Engineer: The starting design is an antibody Fv against large ribosomal subunit protein uL14m from Schizosaccharomyces pombe.

Target: MIGLKGILKVIDNSGATLAECIRVVRAGKFASLGDEVVVVVKKARSGSSVTAANKVKRGDIHHAIIVRTKSPVRRPDGRYVRFDDNACVLVNKECEPLGTRILSVVANELRTKHHTKIASLAPRTI

Starting Fv: VH: QVQLVQSGAEVKKPGASVKVSCKASGYTFTEYLMHWVRQAPGQGLEWMGYILPNFGVTKYNEKFKGKATMTSDTSASTAYMELSSLRSDDTAVYYCARAGSVDYRDMDYWGQGTTVTVSS VL: DIVMTQSPSTLSASVGDRVTITCKASQSVSRLLAWYQQKPGKAPKLLISDASKLQSGVPSRFSGSGSGTEFTLTISSLQPDDFATYFCQQYYGNRQTFGQGTKLEIK

The predicted pose of the binder on its target:
């Protein structure tokens, strides 16, 4: 679960690499897989590989969707899934991805949370 | 009731610096962005940047990088903006304005403005 | 940056007139646009948020509409207190930009 000051790896091609949670959008203090948070970009790539249309810089504030958590998540078959890191994808205020690609796996729970666009841009869901 | 009270007018010579304060009351200071906006005489509104208190987050309009420095004192619920190496074209009214959340959005409450005059 | 262009720059009108001010964005800002009123020597006052949401204490003669790239502020029956300068502002992203302003003058 991710709360205030929680650190998230950014796994899209928006230009950001690391983000810090500054607000959980839903009611409550913690966010889980598929939840929306507001983040500040702590690290971003520089240079020519970042597109001008989606140029994300350190200190920018964006919305993000949590796509992996270290916290265990129970699935309907009774098994638990957890990831080795906490990761997110940056989105606009309409929950549309800022980047055009997601560079690694995302949790399958995104589909049940109605983030099918994000899930479809990932190379694999687990 | 939300209120933003800014420091008084300043008259400075070129090359000096000035630090404008914005005292917030009536809300939790650390839960909202504070913007700084300037208005030169007879001109429109120009966004300078924002600060999110308590997170060490600032963002500057590129035009004002190196000119403006935004800080805050969360214990005093006060935002500051310092202008360095003042020139005559820095003469303007400077406003602090609160956004409606920690997010960038409309500015629902404004300070009364601080007139900074730079003259020889 | 997202450039906000207002038209007209100056508008002369009489009390009781219906006036419309337009704000155009260089790219879509969804509905994330605000309107402000500023009187001489005063700070701007927020009138409308999210393109059409009237702020508390703002007279119902003010209304806003639009989405994407084109937005309007309408005053249905102009009052003496409404002669001021009006600004639009987008907040779609971190790049905060204002329109250049529309001065509404008494005819």

How does it sit?

Analyst: Every structure and binding effect here is computed, not measured. Numbering is sequential along each chain; binder residues carry VH or VL, and unprefixed residues are the target's.

VH L52, VH F55 and VH V102 gather around target I22, while VH Y50, VH Y104 and VL N94 meet target I61. Salt bridges join VH K59 to D60 and VH D103 to K93.

Engineer: What does VH F29→D/M34→I/Y104→F do?

Analyst: Of these, only VH Y104 has steady contacts, with I61 and K93. The variant is predicted to bind better and becomes the reference. None of the new residues holds the target, but VH L52 gains V40 and VH F55 gains L4, so the benefit may be indirect.

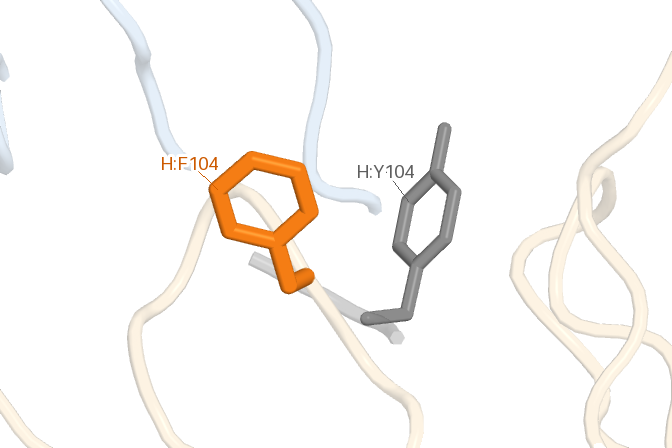
VH Y104→F, old side chain gray and new orange, with no target residue (otherwise blue) close enough to draw. The close-ups each come from a single predicted structure, whose polar contacts are dashed; a bond that most other predictions lack is treated as absent in the text.

Engineer: And VH E31→T/A99→S with VL Y91→W?

Analyst: VH E31 grazes L4 and I22, VL Y91 grazes K93, and VH A99 has no steady partner. Predicted affinity rises slightly, and all three mutations carry forward. VH T31 packs against I22 and hydrogen-bonds to its backbone, while VH D29 now pairs with R23. Either could contribute.

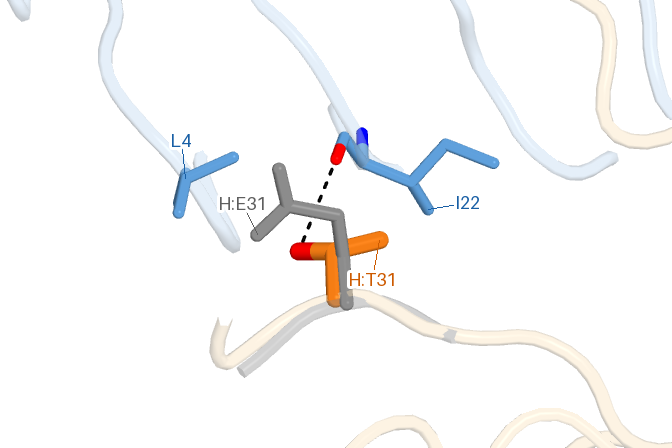
VH E31→T beside target L4 and I22.

Engineer: What about VH V102→W/D103→Q/F104→I?

Analyst: The valine's backbone bonds to R23, the aspartate holds H63 and K93, and the phenylalanine now covers I22, R23, V38 and I61, a largely hydrophobic patch. Predicted affinity falls. VH W102 reaches R23 and V25, but VH Q103 loses the salt bridge and VH I104 keeps only I61, probably a poor trade.

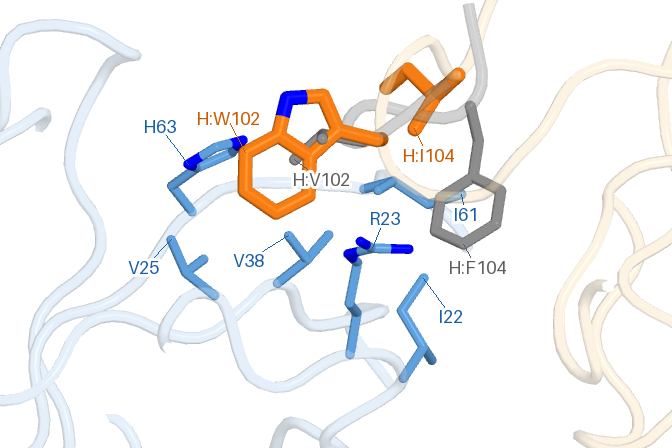
VH V102→W/F104→I with target I22, R23, V25 and I61.

Engineer: How does VH V102→I with VL G93→N fare?

Analyst: The valine offers that backbone bond; the glycine has no steady contact. The pair is computed to be slightly favorable and becomes the reference. VH I102 keeps the bond and adds packing against R23 and V25, a plausible benefit of its extra carbon. VL N93 finds no partner.

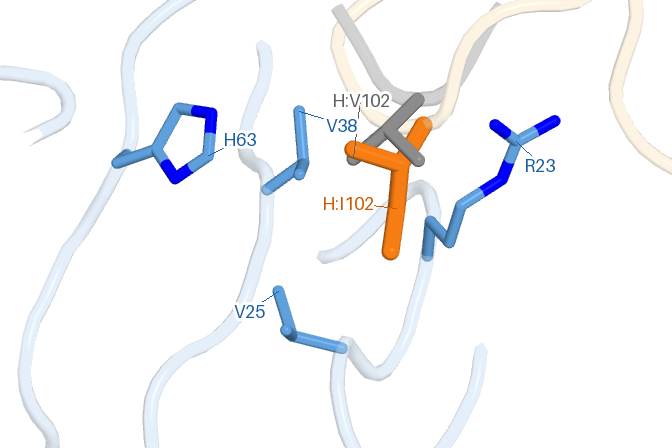
VH V102→I near target R23 and V25.

Engineer: What happens with VH D29→F/S101→G/F104→Y?

Analyst: All three original residues contact R23, the phenylalanine also covering the rest of the patch. The variant is predicted to bind far worse. The R23 salt bridge disappears, VH G101 disengages, and VH Y104 only brushes K93. VH T31 also releases I22, suggesting that this whole region loosens.

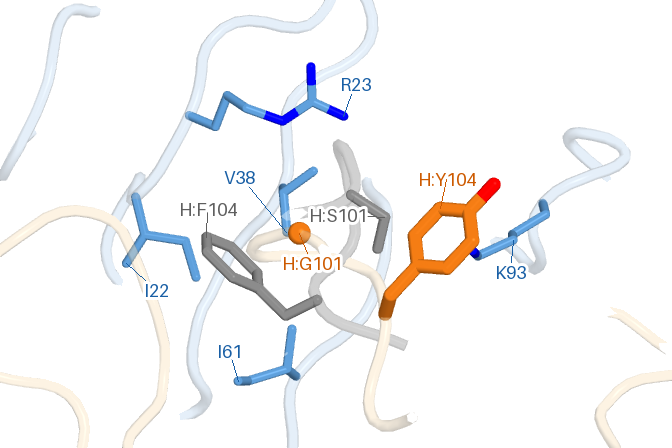
VH S101→G/F104→Y with target I22, R23, I61 and K93.

Engineer: And VH S101→V with VL L32→T?

Analyst: The serine's backbone bonds to R23, and the leucine skims K93. This is predicted to be neutral. VH V101 nestles against I22, R23 and V38, but VH F104 leaves I22 and R23, so packing seems merely redistributed.

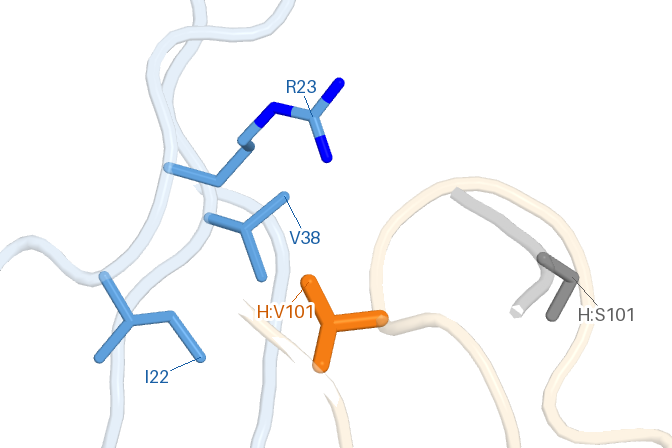
VH S101→V against target I22, R23 and V38.

Engineer: What of VH D29→E/F104→Y with VL N94→E?

Analyst: VH D29 pairs with R23, VH F104 covers the hydrophobic patch, and VL N94 lies against D60 and I61, bonding to the latter's backbone. Predicted affinity falls. The pose shifts, both VH positions lose contact, and VL E94 sits near D60, where like charges probably repel.

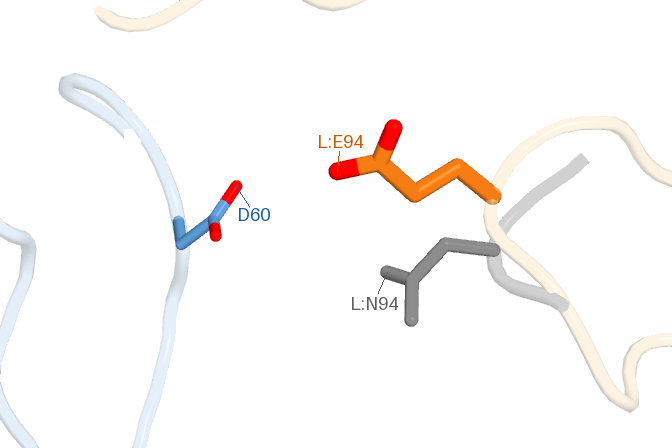
VL N94→E beside target D60.

Engineer: How about VH S101→V/I102→T with VL L33→I?

Analyst: Both VH residues bond to R23 through their backbones, and the isoleucine also touches V25; VL L33 has no steady contact. Predicted affinity is essentially unchanged. VH T102 bonds to R23 and H63, while VH V101 again takes over packing from VH F104, apparently an even exchange.

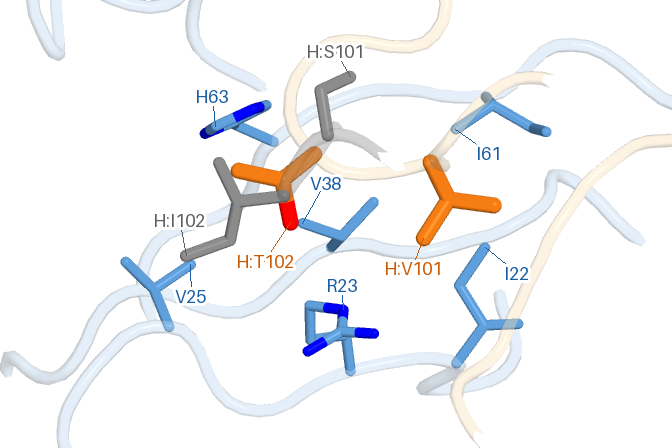
VH S101→V/I102→T among target I22, R23, V38 and H63.

Engineer: What follows from VH Y50→F/F104→V with VL N94→S?

Analyst: All three touch I61, and VH Y50 also bonds to the G59 backbone. The combination is computed to be strongly unfavorable. VH F50 retains packing but lacks the bonding hydroxyl, VH V104 only grazes K93, and VL S94 holds D60 alone. Losing two bonds to the target backbone along with the ring at VH 104 likely adds up.

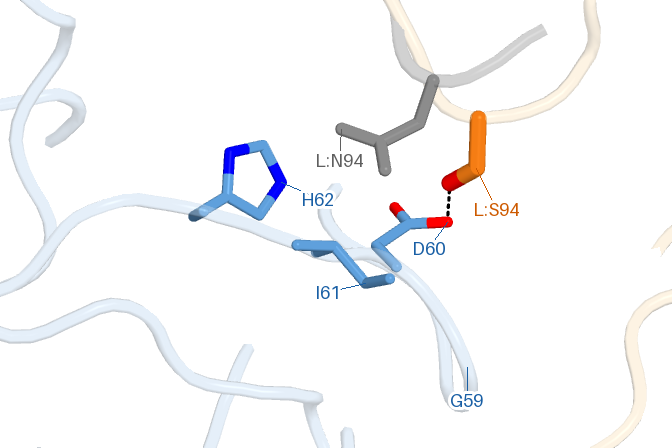
VL N94→S along target G59, D60, I61 and H62.

Engineer: And VH D103→Q/F104→L with VL N94→Y?

Analyst: These currently engage H63, the hydrophobic patch, and D60 with I61, respectively. The variant is predicted to bind worse. VL Y94 preserves the I61 bond but leaves D60, VH Q103 disengages, and VH L104 reaches only I22. That bond alone appears insufficient.

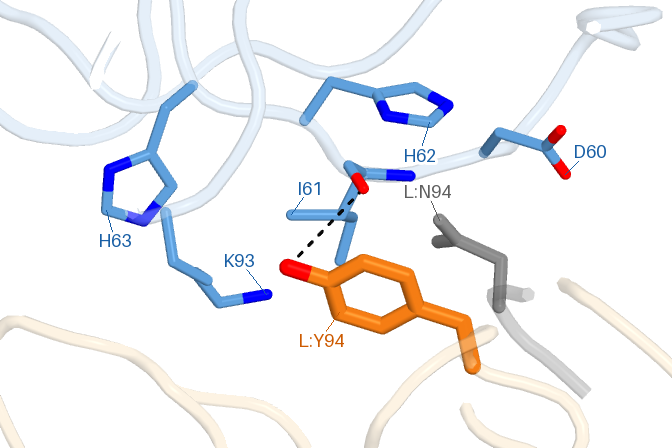
VL N94→Y near target D60, I61 and H62.

Engineer: What does VH T30→D/S101→V do?

Analyst: The threonine brushes L4, and the serine bonds to R23. The pair is predicted to be neutral. VH D30 forms a salt bridge with R23 and VH V101 packs into the patch, perhaps offset by VH I102 leaving V25 and VH F104 leaving I22.

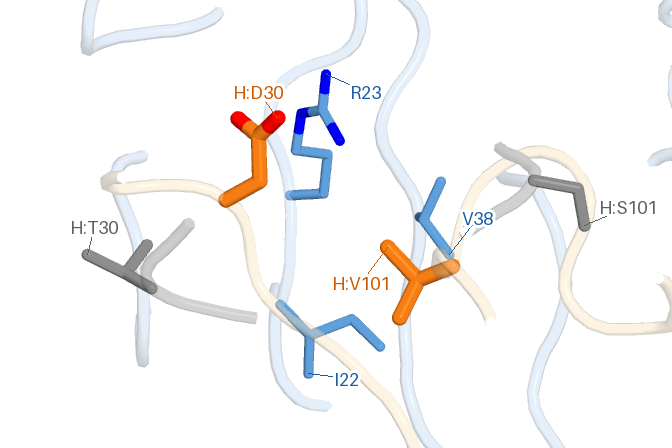
VH T30→D/S101→V with target I22, R23 and V38.

Engineer: And VH G100→N/R105→E?

Analyst: The glycine scarcely reaches R23, and the arginine lies near the similarly charged K93. Predicted affinity holds level. VH N100 hydrogen-bonds to R23 and VH E105 pairs with K93, but VH I102 loses its packing, which may cancel the polar gains.

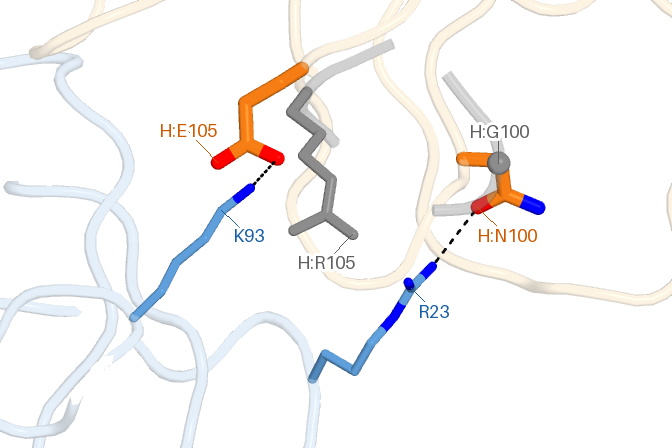
VH G100→N/R105→E with target R23 and K93.

Engineer: How does VH P53→H/S101→V with VL W91→Y compare?

Analyst: Only the serine has a steady contact, to R23. The set is predicted to be deleterious. VH V101 meets I22 and V38, while the other two positions still lack partners. The contacts do not clearly explain the decline.

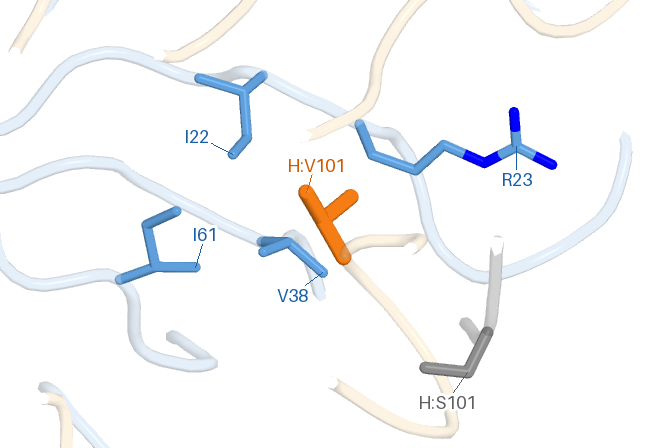
VH S101→V near target I22, R23, V38 and I61.

Engineer: What about VH V57→T/F104→E/R105→F?

Analyst: The valine rests on V40 and G59, the phenylalanine covers the patch, and the arginine neighbors K93. Predicted binding is about the same. VH T57 bonds to K42, VH E104 pairs with K93, and VH F105 takes up I61. A neighboring ring and better charge matching may compensate for losing VH F104.

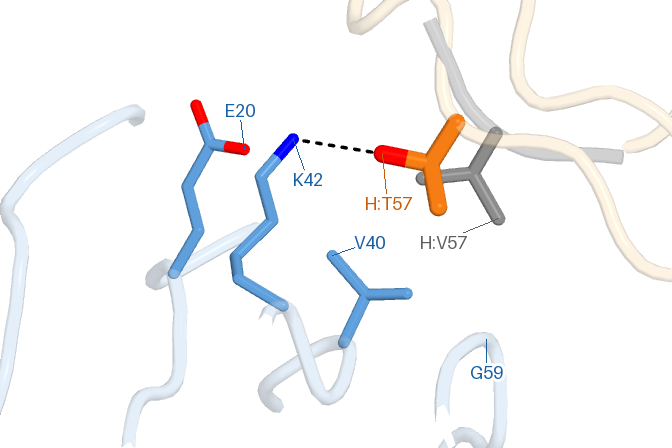
VH V57→T with target V40, K42 and G59.

Engineer: What comes of VH N54→Y/I102→D with VL N94→M?

Analyst: VH N54 has a backbone bond to K5, VH I102 lies against R23 and V25, and VL N94 holds D60 and I61. The variant is predicted to bind worse. VH Y54 leans on K5, VH D102 makes only a backbone bond to H63, and VL M94 keeps the packing without the I61 bond. Losing that bond and the isoleucine's nonpolar contacts may both matter.

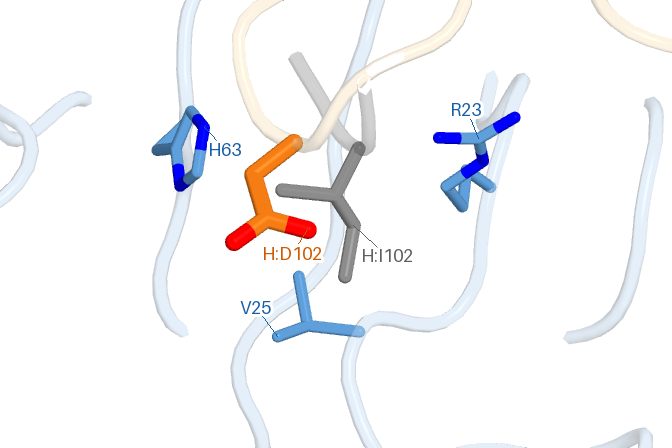
VH I102→D near target R23, V25 and H63.

Engineer: And VH V57→T/F104→Y/R105→Y?

Analyst: In the reference, the valine touches V40 and G59, the phenylalanine spans the patch, and the arginine sits near K93. Predicted affinity falls slightly. VH T57 again bonds to K42, but the tyrosines only skim K93 and I61. Since the neutral VH V57→T/F104→E/R105→F shares the threonine, the difference points to weaker engagement by the tyrosine pair.

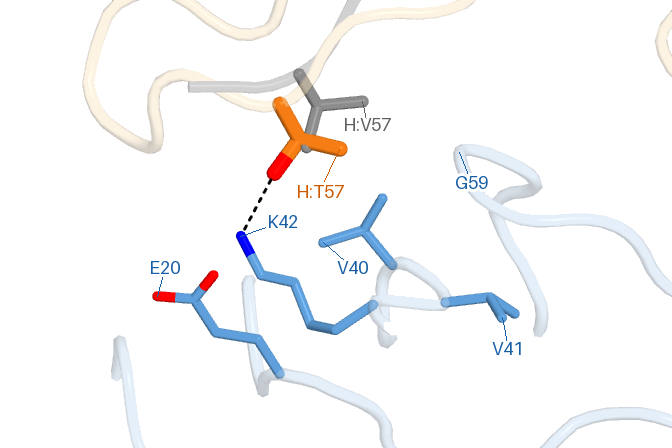
VH V57→T beside target E20, V40, K42 and G59.

Engineer: How does VH T31→K/V57→R/K59→N fare?

Analyst: The threonine holds I22, the valine meets V40 and G59, and the lysine pairs with D60. These mutations are computed to be unfavorable together. VH K31 moves to L4, and VH N59 trades the salt bridge for a hydrogen bond. VH R57 pairs with E20 but approaches the positive K42, so it probably cannot repay those losses.

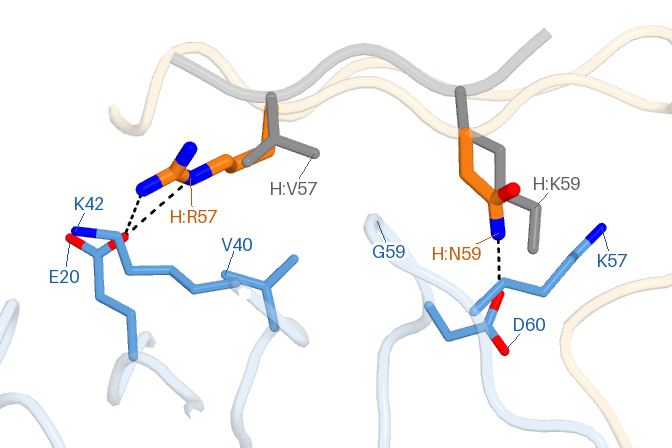
VH V57→R/K59→N with target E20, K42, G59 and D60.

Engineer: What about VH G100→N/S101→V with VL Q96→T?

Analyst: The glycine grazes R23, the serine's backbone bonds to it, and the glutamine has no steady partner. The variant is predicted to bind better and becomes the reference. VH V101 settles against I22, R23 and V38, VH I102 gains a backbone bond to H63, and VL N94 bonds to H62. Neither VH N100 nor VL T96 makes steady contact. The same gains appear in a neutral variant, so contacts alone do not explain the benefit.

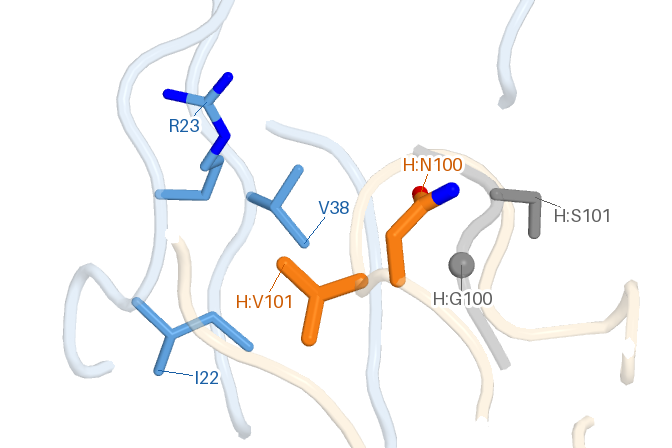
VH G100→N/S101→V with target I22, R23 and V38.

Engineer: And VH T30→W/F55→W with VL N94→R?

Analyst: The threonine brushes R23, the phenylalanine lies across K5, E20 and I22, and the asparagine engages D60, I61 and H62. Predicted affinity falls sharply. VH W55 keeps the same partners, VH W30 has none, and VL R94 leaves its strand to bond with target N54. That departure is a likely cause, though no variant isolates it.

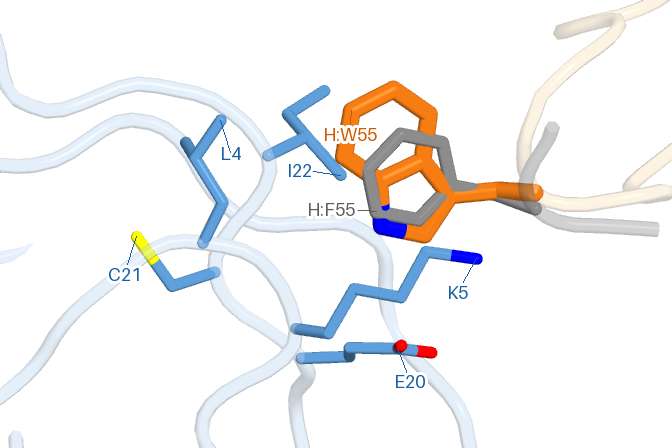
VH F55→W near target K5, E20 and I22.

Engineer: Which design comes out best, and what does this target want?

Analyst: The current reference is predicted to bind far better than the start, with a confidently modelled interface. It carries VH F29→D/E31→T/M34→I/A99→S/G100→N/S101→V/V102→I/Y104→F and VL Y91→W/G93→N/Q96→T.

Final Fv: VH: QVQLVQSGAEVKKPGASVKVSCKASGYTDTTYLIHWVRQAPGQGLEWMGYILPNFGVTKYNEKFKGKATMTSDTSASTAYMELSSLRSDDTAVYYCARSNVIDFRDMDYWGQGTTVTVSS VL: DIVMTQSPSTLSASVGDRVTITCKASQSVSRLLAWYQQKPGKAPKLLISDASKLQSGVPSRFSGSGSGTEFTLTISSLQPDDFATYFCQQWYNNRTTFGQGTKLEIK

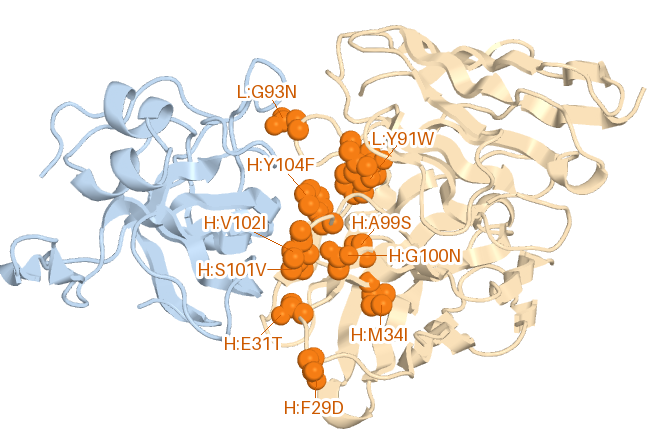
The final complex, target pale blue and binder pale orange, with side chains that differ from the start as orange spheres.

The predictions favor nonpolar cover for the target's strands: VH L52, VH F55 and VH V101 around I22, VH V57 on V40, VH I102 along R23, and VH F104 on I61. They also favor side chains that both pack and hydrogen-bond to exposed backbone, as VH T31, VH Y50 and VL N94 do. Matching charges complete the site, with VH K59 facing D60, and VH D103 and VL D50 facing K93.

They argue against replacing VL N94 or VH D103, and against tyrosine or smaller aliphatic residues at VH 104. Every such variant is predicted to bind worse, although each includes other mutations. An added salt bridge seems to bring little when existing packing is lost alongside it.